Client: My target is a Knr4/Smi1-like domain-containing protein from Bacteroidota, possibly just one domain of it.

Target sequence: MLDFIERYFHSTDEGGMGSNVPASNEQISKLEDQLNLIFPNDYKEFLKFSNGFEGLINGFVVSFCPVEQIFQNTQINCGKFFPWAIYIGTNVNVEMFVIDKRQKPYQFGLLPFIAEANDFIPLGNTFERFIERLYNNTAFKRR

Starting minibinder: RSRLRAAEARAKHEAMQLVVPVYREGEPSDEELAEVAEAVSRFASVPGLAESLVELLRSADPGDPELRDELRRLAEDIQ

Predicted complex (target, then binder):
């Protein structure tokens, strides 16, 4: 089990969590081929554990795409403007969560929807580190 | 506090999704501008805000840095 999910993710009954079928290894591998990358291992474990998520991190709304929506949302939200970015979710506000594949190891981070490439804020090369830094980042620091 | 703002965050996000293609491509249609105005009016009750935003979007070049900065400032202030 991914212990950091229980630590940082707080579900709500109304968080839009219909029953998502856990992602299969086949779905993930197909997506990796389409996007020409290998996802970090703990992110793949997350997709197989919870295929997407809508709820709270540190009291702020977040939404992570199920595996079936990542390719289309990447095309819509990143496309030609950010060909290096893979869309994996949003803070349901003004920032998207992306994986930056320009360098290895890949970085998870924040990219405003209205942005230039220089606005990307790297927050870690594992999903756990990214979530920890979202929890602790200044955008969520009102405690 | 944060849970009470879930509906506001969703409404703001939906408006942002209508603004992004206009900002990126420019030359918005009247229909696109009307959709933006309606979406903004749902989450921001500030008189004149939707009109001001539509005027900014109508007059700017695609990807204009000044428009980018203004849109980001407005999004933060409405929170």
């Amino acid at each position: 089990m991914l212990d950091f999910i229980e630590r940082y993710f707080h579900s709500t009954d109304e968080g839009g969590m219909g029953s998502n079928v856990p992602a299969s290894n086949e779905q993930i591998s197909k997506l990796e081929d389409q996007l020409n990358l290998i996802f970090p291992n703990d992110y793949k474990e997350f997709l197989k554990f919870s295929n997407g998520f809508e709820g709270l991190i540190n009291g702020f709304v977040v939404s992570f795409c199920p595996v079936e929506q990542i390719f289309q949302n990447t095309q819509i939200n990143c496309g030609k403007f950010f060909p290096w970015a893979i869309y994996i979710g949003t803070n349901v506000n003004v920032e998207m969560f992306v994986i930056d594949k320009r360098q290895k190891p890949y970085q998870f981070g924040l990219l405003p929807f209205i942005a230039e490439a220089n606005d990307f804020i790297p927050l870690g090369n594992t999903f756990e580190r990214f979530i920890e830094r979202l929890y602790n980042n200044t955008a969520f620091k009102r405690r | 506090r944060s849970r009470l703002r879930a509906a506001e965050a969703r409404a703001k996000h939906e408006a942002m999704q209508l603004v992004v293609p206009v900002y990126r491509e420019g030359e918005p249609s009247d229909e696109e501008l009307a959709e933006v105005a309606e979406a903004v009016s749902r989450f921001a009750s500030v008189p004149g805000l939707a009109e001001s935003l539509v005027e900014l979007l109508r007059s700017a070049d695609p990807g204009d840095p000044e428009l980018r900065d203004e849109l980001r400032r407005l999004a933060e202030d409405i929170q």

Where does the binder sit?

Consultant: Its first and fourth helices cover a site made largely of target loops, including Val92 to Val94 and Phe113 to Glu116. The structures are modelled, so every binding effect here is a prediction, not a measurement.

Client: In the binder's first helix, Met16 lies against the target's Val94, Phe113 and Ile114, while Gln17 grazes Asn77 and Phe113. Would Met16Gly with Gln17Val be a gain or a loss?

Consultant: A large predicted loss, with no reliable placement on the target. Glycine probably empties a hydrophobic contact and weakens the helix, though Val17 may contribute. The starting design remains the baseline.

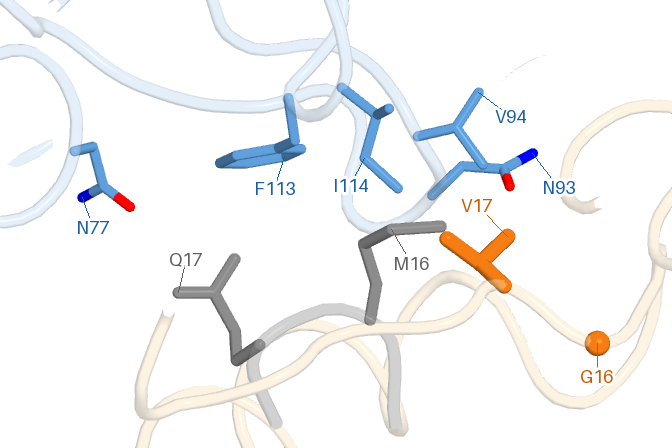
Met16Gly and Gln17Val overlaid on the earlier pose near target Val94, Phe113 and Ile114, with old side chains gray, new ones orange and target residues blue. The close-ups each come from a single predicted structure, whose polar contacts are dashed; the text follows the consensus of the predictions, so the two can differ.

Client: Categorise Ser2Met with Arg72Leu: affinity-enhancing, reducing or neutral. Ser2 has no lasting contact; Arg72, in the fourth helix, touches the target's Ile114 and pairs with Asp119.

Consultant: Affinity-reducing, by prediction, and the mutant's position is uncertain. Leucine cannot form that salt bridge, the likelier cause.

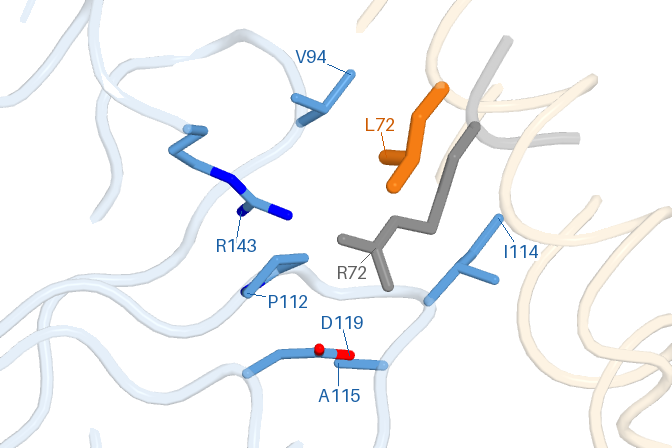
Arg72Leu near target Pro112, Ile114 and Asp119.

Client: Do Arg1Gln, Ala6Ser, Val19Glu and Arg68Tyr together reduce affinity? Arg1 is free, Ala6 and Val19 brush the target's Val61 and Ile114 respectively, and Arg68 lies along Ile114 to Glu116, pairing with that glutamate.

Consultant: Yes, predicted affinity falls sharply, and no convincing complex emerges. Losing a salt bridge or putting a charge beside hydrophobic Ile114 could each be responsible.

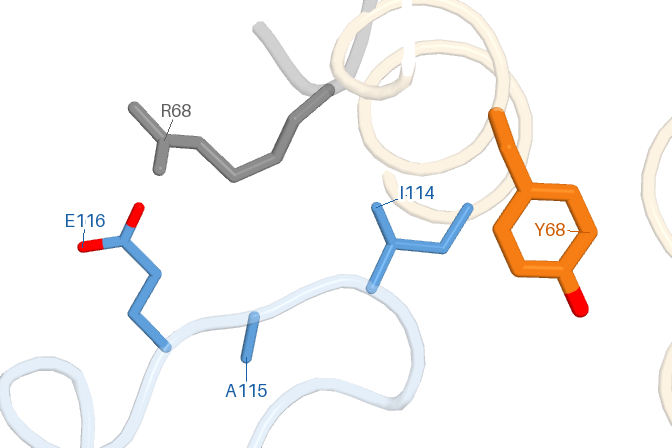
Arg68Tyr overlaid on the earlier pose beside target Ile114, Ala115 and Glu116.

Client: Arg24, in the first helix, hydrogen-bonds to the target backbone at Asn77 and Phe113 and touches Phe81. Is binding preserved, improved or reduced following Arg24Ile?

Consultant: Improved, in the model. Ile24 nestles against the target's Lys80 and Phe81, with a backbone hydrogen bond to Lys80. Binder Tyr23 also reaches Phe81, and Arg72 bonds to the backbone of target Ile114. A compact hydrophobe apparently suits this aromatic patch better than a long, charged chain. This mutant becomes the baseline.

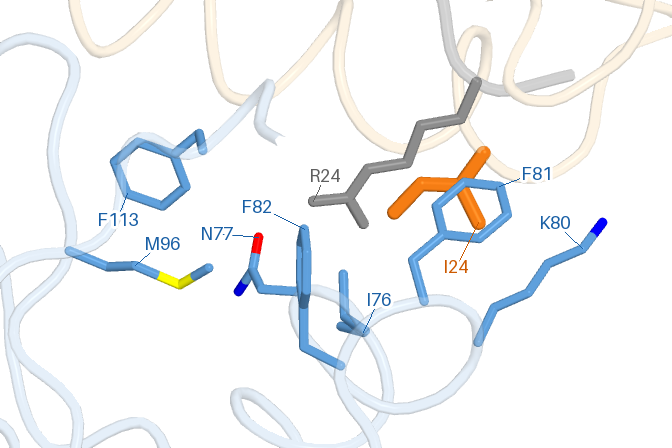
Arg24Ile among target Asn77, Lys80, Phe81 and Phe113.

Client: Could Ala6Leu, Ala9Leu and Pro21His, all in the first helix, cost some grip? Ala6 skims the target's Val61, Ala9 meets Asn93, and Pro21 has no regular partner.

Consultant: No, the predicted grip tightens. Leu6 reaches the target's Glu14 and Val61, Leu9 also meets Val61, and His21 brushes Ile76. The leucines may fill space the alanines leave open, and removing proline may steady the helix. Credit can't be divided, and all three carry forward.

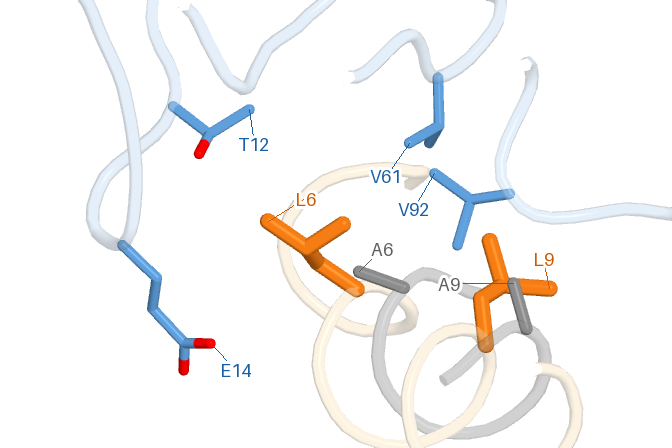
Ala6Leu and Ala9Leu near target Glu14, Val61 and Val92, with the old binder overlaid on the new pose.

Client: I'm tempted to drop the mutant with Arg3Gly, Met16Lys, Glu76Leu and Gln79Asn. Arg3 grazes the target's Asp13, Met16 touches Phe113, Glu76 skims Val94, and Gln79 meets Asn93. Would I miss a better binder?

Consultant: No, drop it; predicted binding declines steeply, without a dependable pose. Lysine's charge beside Phe113 is a plausible cause, though the other mutations could matter.

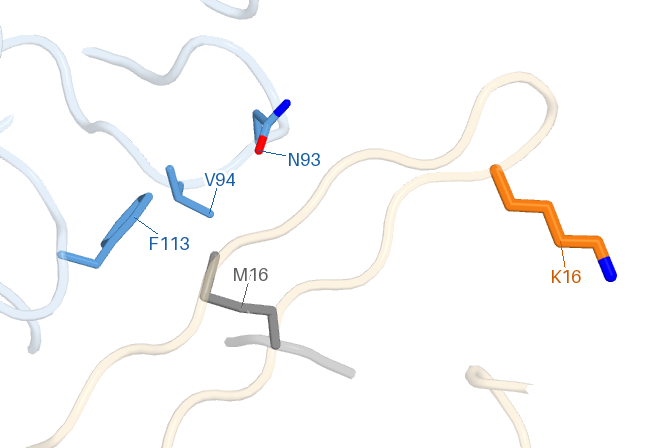
Met16Lys overlaid on the earlier pose near target Asn93, Val94 and Phe113.

Client: Would Ala7Gly, Gln17Phe and Glu76Arg be a gain or a loss? Ala7 and Glu76 lightly touch the target's Glu14 and Val94 respectively; Gln17 rests against Phe113.

Consultant: A large computed loss. Phe17 still meets Phe113, Arg76 lies against Val94, and Gly7 loses its slight contact. Those contacts don't explain the drop; a glycine-weakened helix or the charge reversal might.

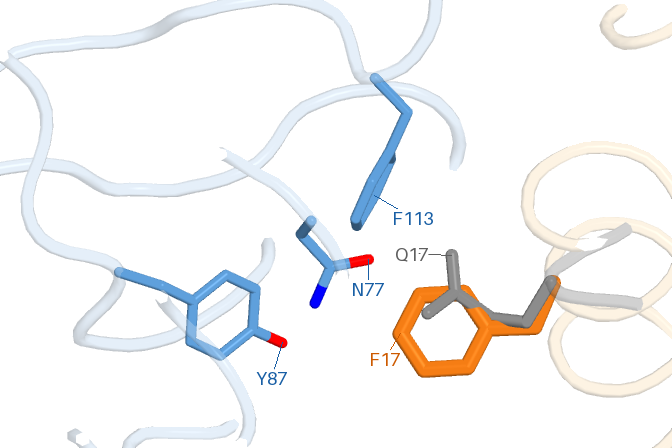
Gln17Phe near target Asn77, Tyr87 and Phe113.

Client: How would you categorise Ser2Glu, Gln17Trp and Glu76Met? Ser2 is unengaged, Gln17 contacts the target's Phe113, and Glu76 just reaches Val94.

Consultant: Strongly affinity-reducing, by prediction. Glu2 brushes the target's Leu56 and Met76 meets Val94, while Trp17 trades Phe113 for Asn77 and Tyr87. Position 17 may suit large rings poorly, but both aromatic mutants also replace Glu76. The baseline stands.

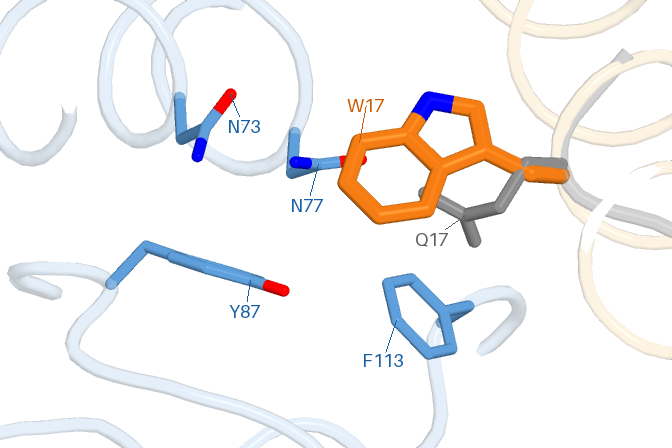
Gln17Trp near target Asn77, Tyr87 and Phe113.

Client: Do Tyr23Arg, Ile24Ala and Glu25Pro reduce affinity? Tyr23 touches the target's Phe81 and Ile114, Ile24 sits against Asn77, Lys80 and Phe81, and Glu25 grazes Lys80.

Consultant: Yes, modelled affinity drops heavily, and the binder finds no clear position. Two hydrophobic contacts around Phe81 are probably weakened at once, and proline may distort the helix.

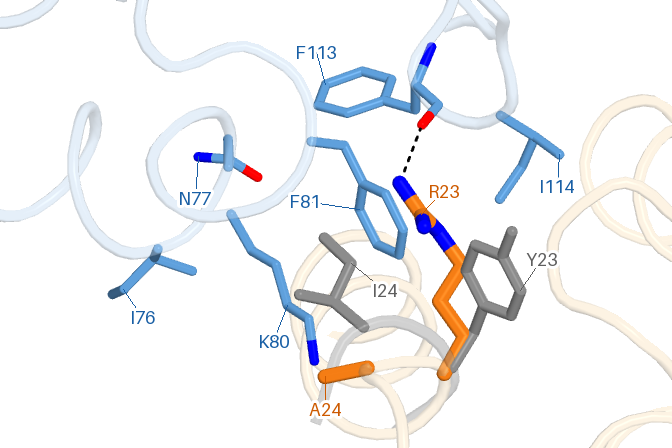
Ile24Ala and Tyr23Arg near target Lys80, Phe81 and Ile114.

Client: At the binder's ends, Arg1 has no stable contact and Gln79 touches the target's Asn93. Is binding preserved, improved or reduced following Arg1Pro with Gln79Met?

Consultant: Improved, the prediction says. Pro1 skims the target's Leu56, Gly59 and Val61, and Met79 keeps Asn93. Binder Leu9 gains target Val92, and His13 gains Asn93. Less polar ends may settle better beside these partly hydrophobic loops. Both mutations join the baseline.

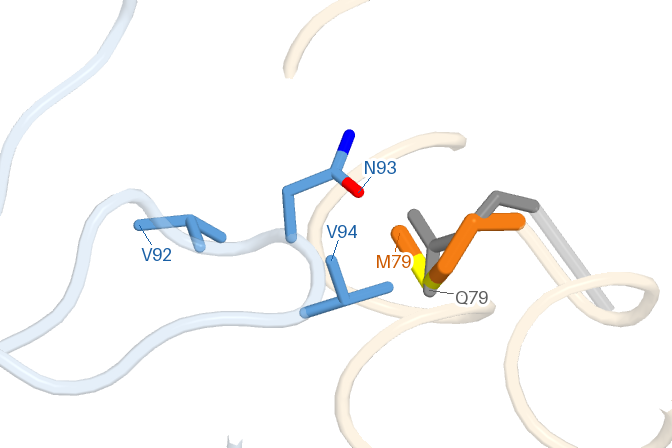
Gln79Met beside target Val92, Asn93 and Val94.

Client: Could Ala60Gly with Leu71Val loosen the grip? Ala60 is in a loop without target contact; Leu71, in the fourth helix, leans on the target's Ile114.

Consultant: No, the computed grip tightens, and both are kept. Gly60 stays clear of the target, and Val71 only grazes Ile114. Binder Met79 gains target Val94, but contacts with Val61 and Phe81 are lost. The contacts don't account for the improvement; the helices may settle differently.

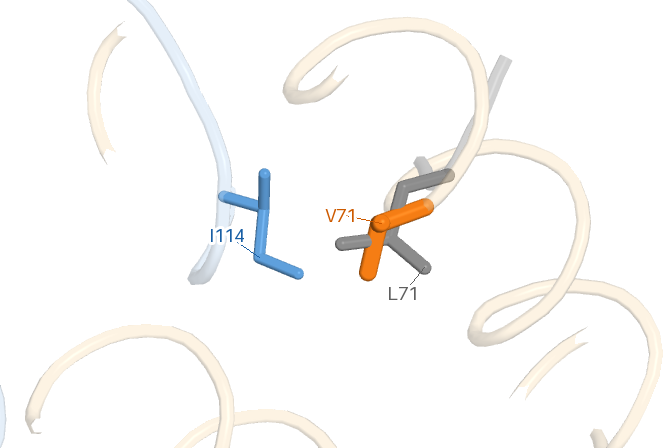
Leu71Val beside target Ile114.

Client: I'm tempted to skip Arg72Met with Met79Gln. Arg72 touches the target's Pro112 and Ile114, bonds to the Ile114 backbone and pairs with Asp119; Met79 covers Asn93 and Val94. Would I miss a better binder?

Consultant: No, skip it; expected binding is much weaker. Met72 keeps only Ile114, and Gln79 only Asn93. Methionine offers arginine's flexibility without its charge or hydrogen-bond donors, which probably matters, although the reversal at 79 may contribute.

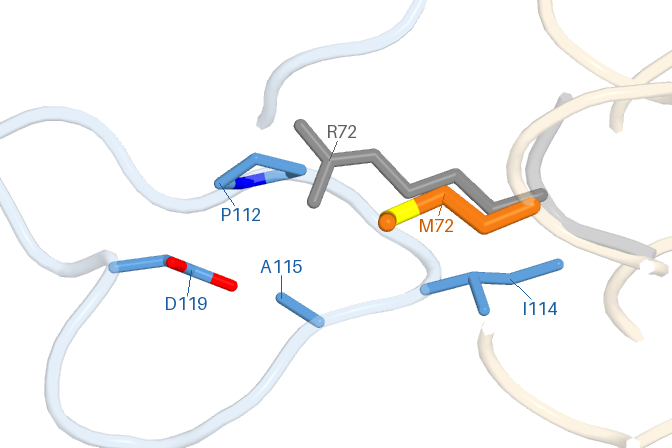
Arg72Met near target Pro112, Ile114 and Asp119.

Client: Gain or loss for Arg10Ser, Arg72Leu and Glu76Met? Arg10 pairs with the target's Glu54, Arg72 has those links to Pro112, Ile114 and Asp119, and Glu76 rests against Val94.

Consultant: A large predicted loss, with no trustworthy arrangement of the complex. Removing salt bridges from both binding helices is the likely reason. Every mutant lacking Arg72 fares worse, though none changes it alone.

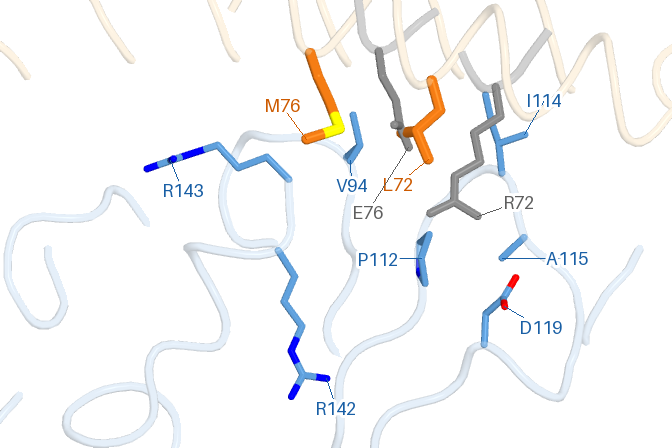
Arg72Leu and Glu76Met near target Val94, Ile114 and Asp119.

Client: Categorise Leu6Phe with Met16Ser. Leu6 contacts the target's Thr12, and Met16 contacts Val94 and Phe113.

Consultant: Markedly affinity-reducing in the model, which cannot place this mutant reliably. Small, polar serine probably leaves the hydrophobic patch uncovered, echoing glycine there. Phe6 might also crowd its neighbours.

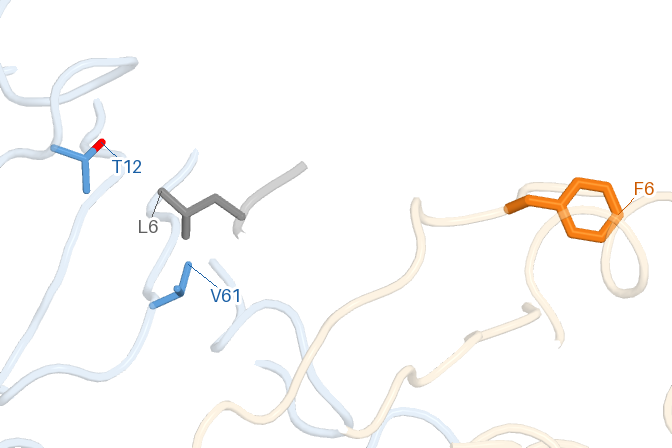
Leu6Phe overlaid on the earlier pose near target Thr12 and Val61.

Client: Do Leu4Ala, Met16Phe, Gln17Leu and Phe43Asn reduce affinity? Leu4 and second-helix Phe43 have no consistent target contact. Met16 meets the target's Val94 and Phe113, and Gln17 meets Phe113.

Consultant: No, predicted affinity increases. Phe16 and Leu17 keep the same partners, while Ala4 and Asn43 stay off the interface. An aromatic ring and a leucine may cover Phe113 more fully, but no mutation is isolated. All four enter the baseline.

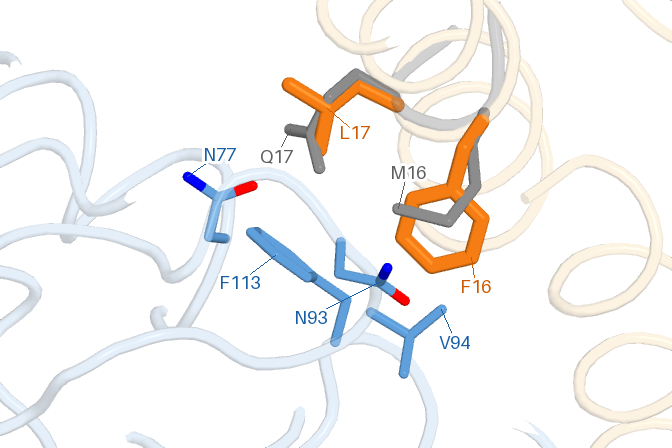
Met16Phe and Gln17Leu near target Val94 and Phe113.

Client: Glu25, in the first helix, makes glancing contact with the target's Lys80. Is binding preserved, improved or reduced following Glu25Asp?

Consultant: Preserved, by prediction. Asp25 skims Lys80 too, and binder Tyr23 regains target Phe81. Shortening a peripheral side chain while keeping its charge seems to matter little, so the baseline retains Glu25.

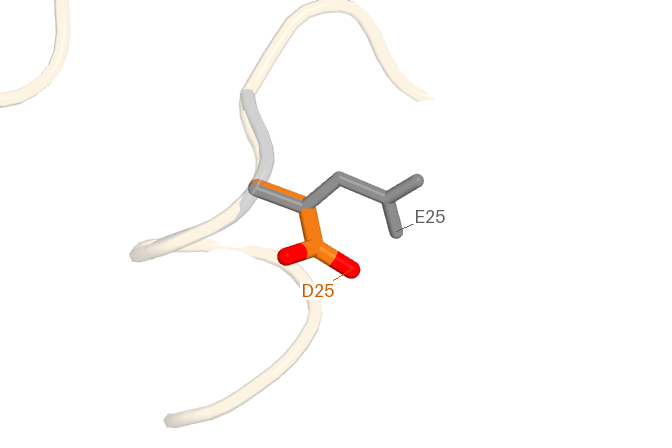
Glu25Asp, with no target residue close enough to be drawn.

Client: Which design is best overall?

Consultant: The current baseline, predicted to bind far better than the start, with a confidently modelled interface.

Final sequence: PSRARLAELRAKHEAFLLVVHVYIEGEPSDEELAEVAEAVSRNASVPGLAESLVELLRSGDPGDPELRDEVRRLAEDIM

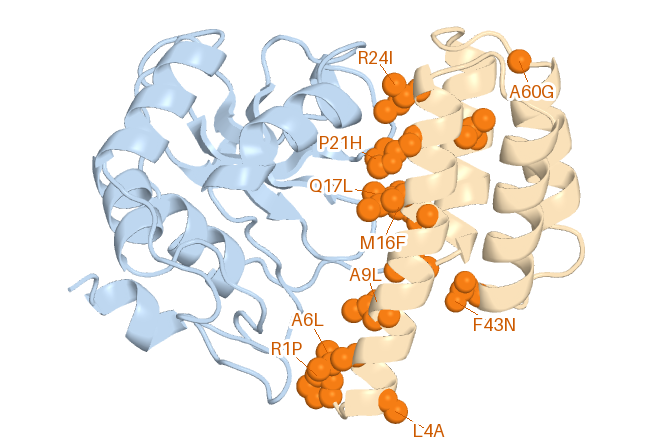
The final complex, with the target pale blue, the binder pale orange and side chains that differ from the start as orange spheres.

Client: So what does this target want from a binder?

Consultant: The predictions favor a hydrophobic face over the target's Val94, Phe113 and Ile114, supplied by binder Phe16, Leu17, Val20 and Tyr23, with His13 reaching Val92, Asn93 and Phe113. Position 16 seems to need a large nonpolar side chain. The clearest single lesson is isoleucine at 24, against the target's Lys80 and Phe81. Leucines at 6 and 9 and methionine at 79 extend the contact, though their support comes from combined mutations.

Around that face, they favor arginines opposite target acids: binder Arg72 with Asp119 and the Ile114 backbone, Arg10 with Glu14 and Glu54, and Arg3 with Asp13. They argue against small or charged residues at 16, uncharged replacements for Arg72, and glycine or proline within the first helix. More tentatively, avoid large aromatics at 17 and leave Glu76 in place.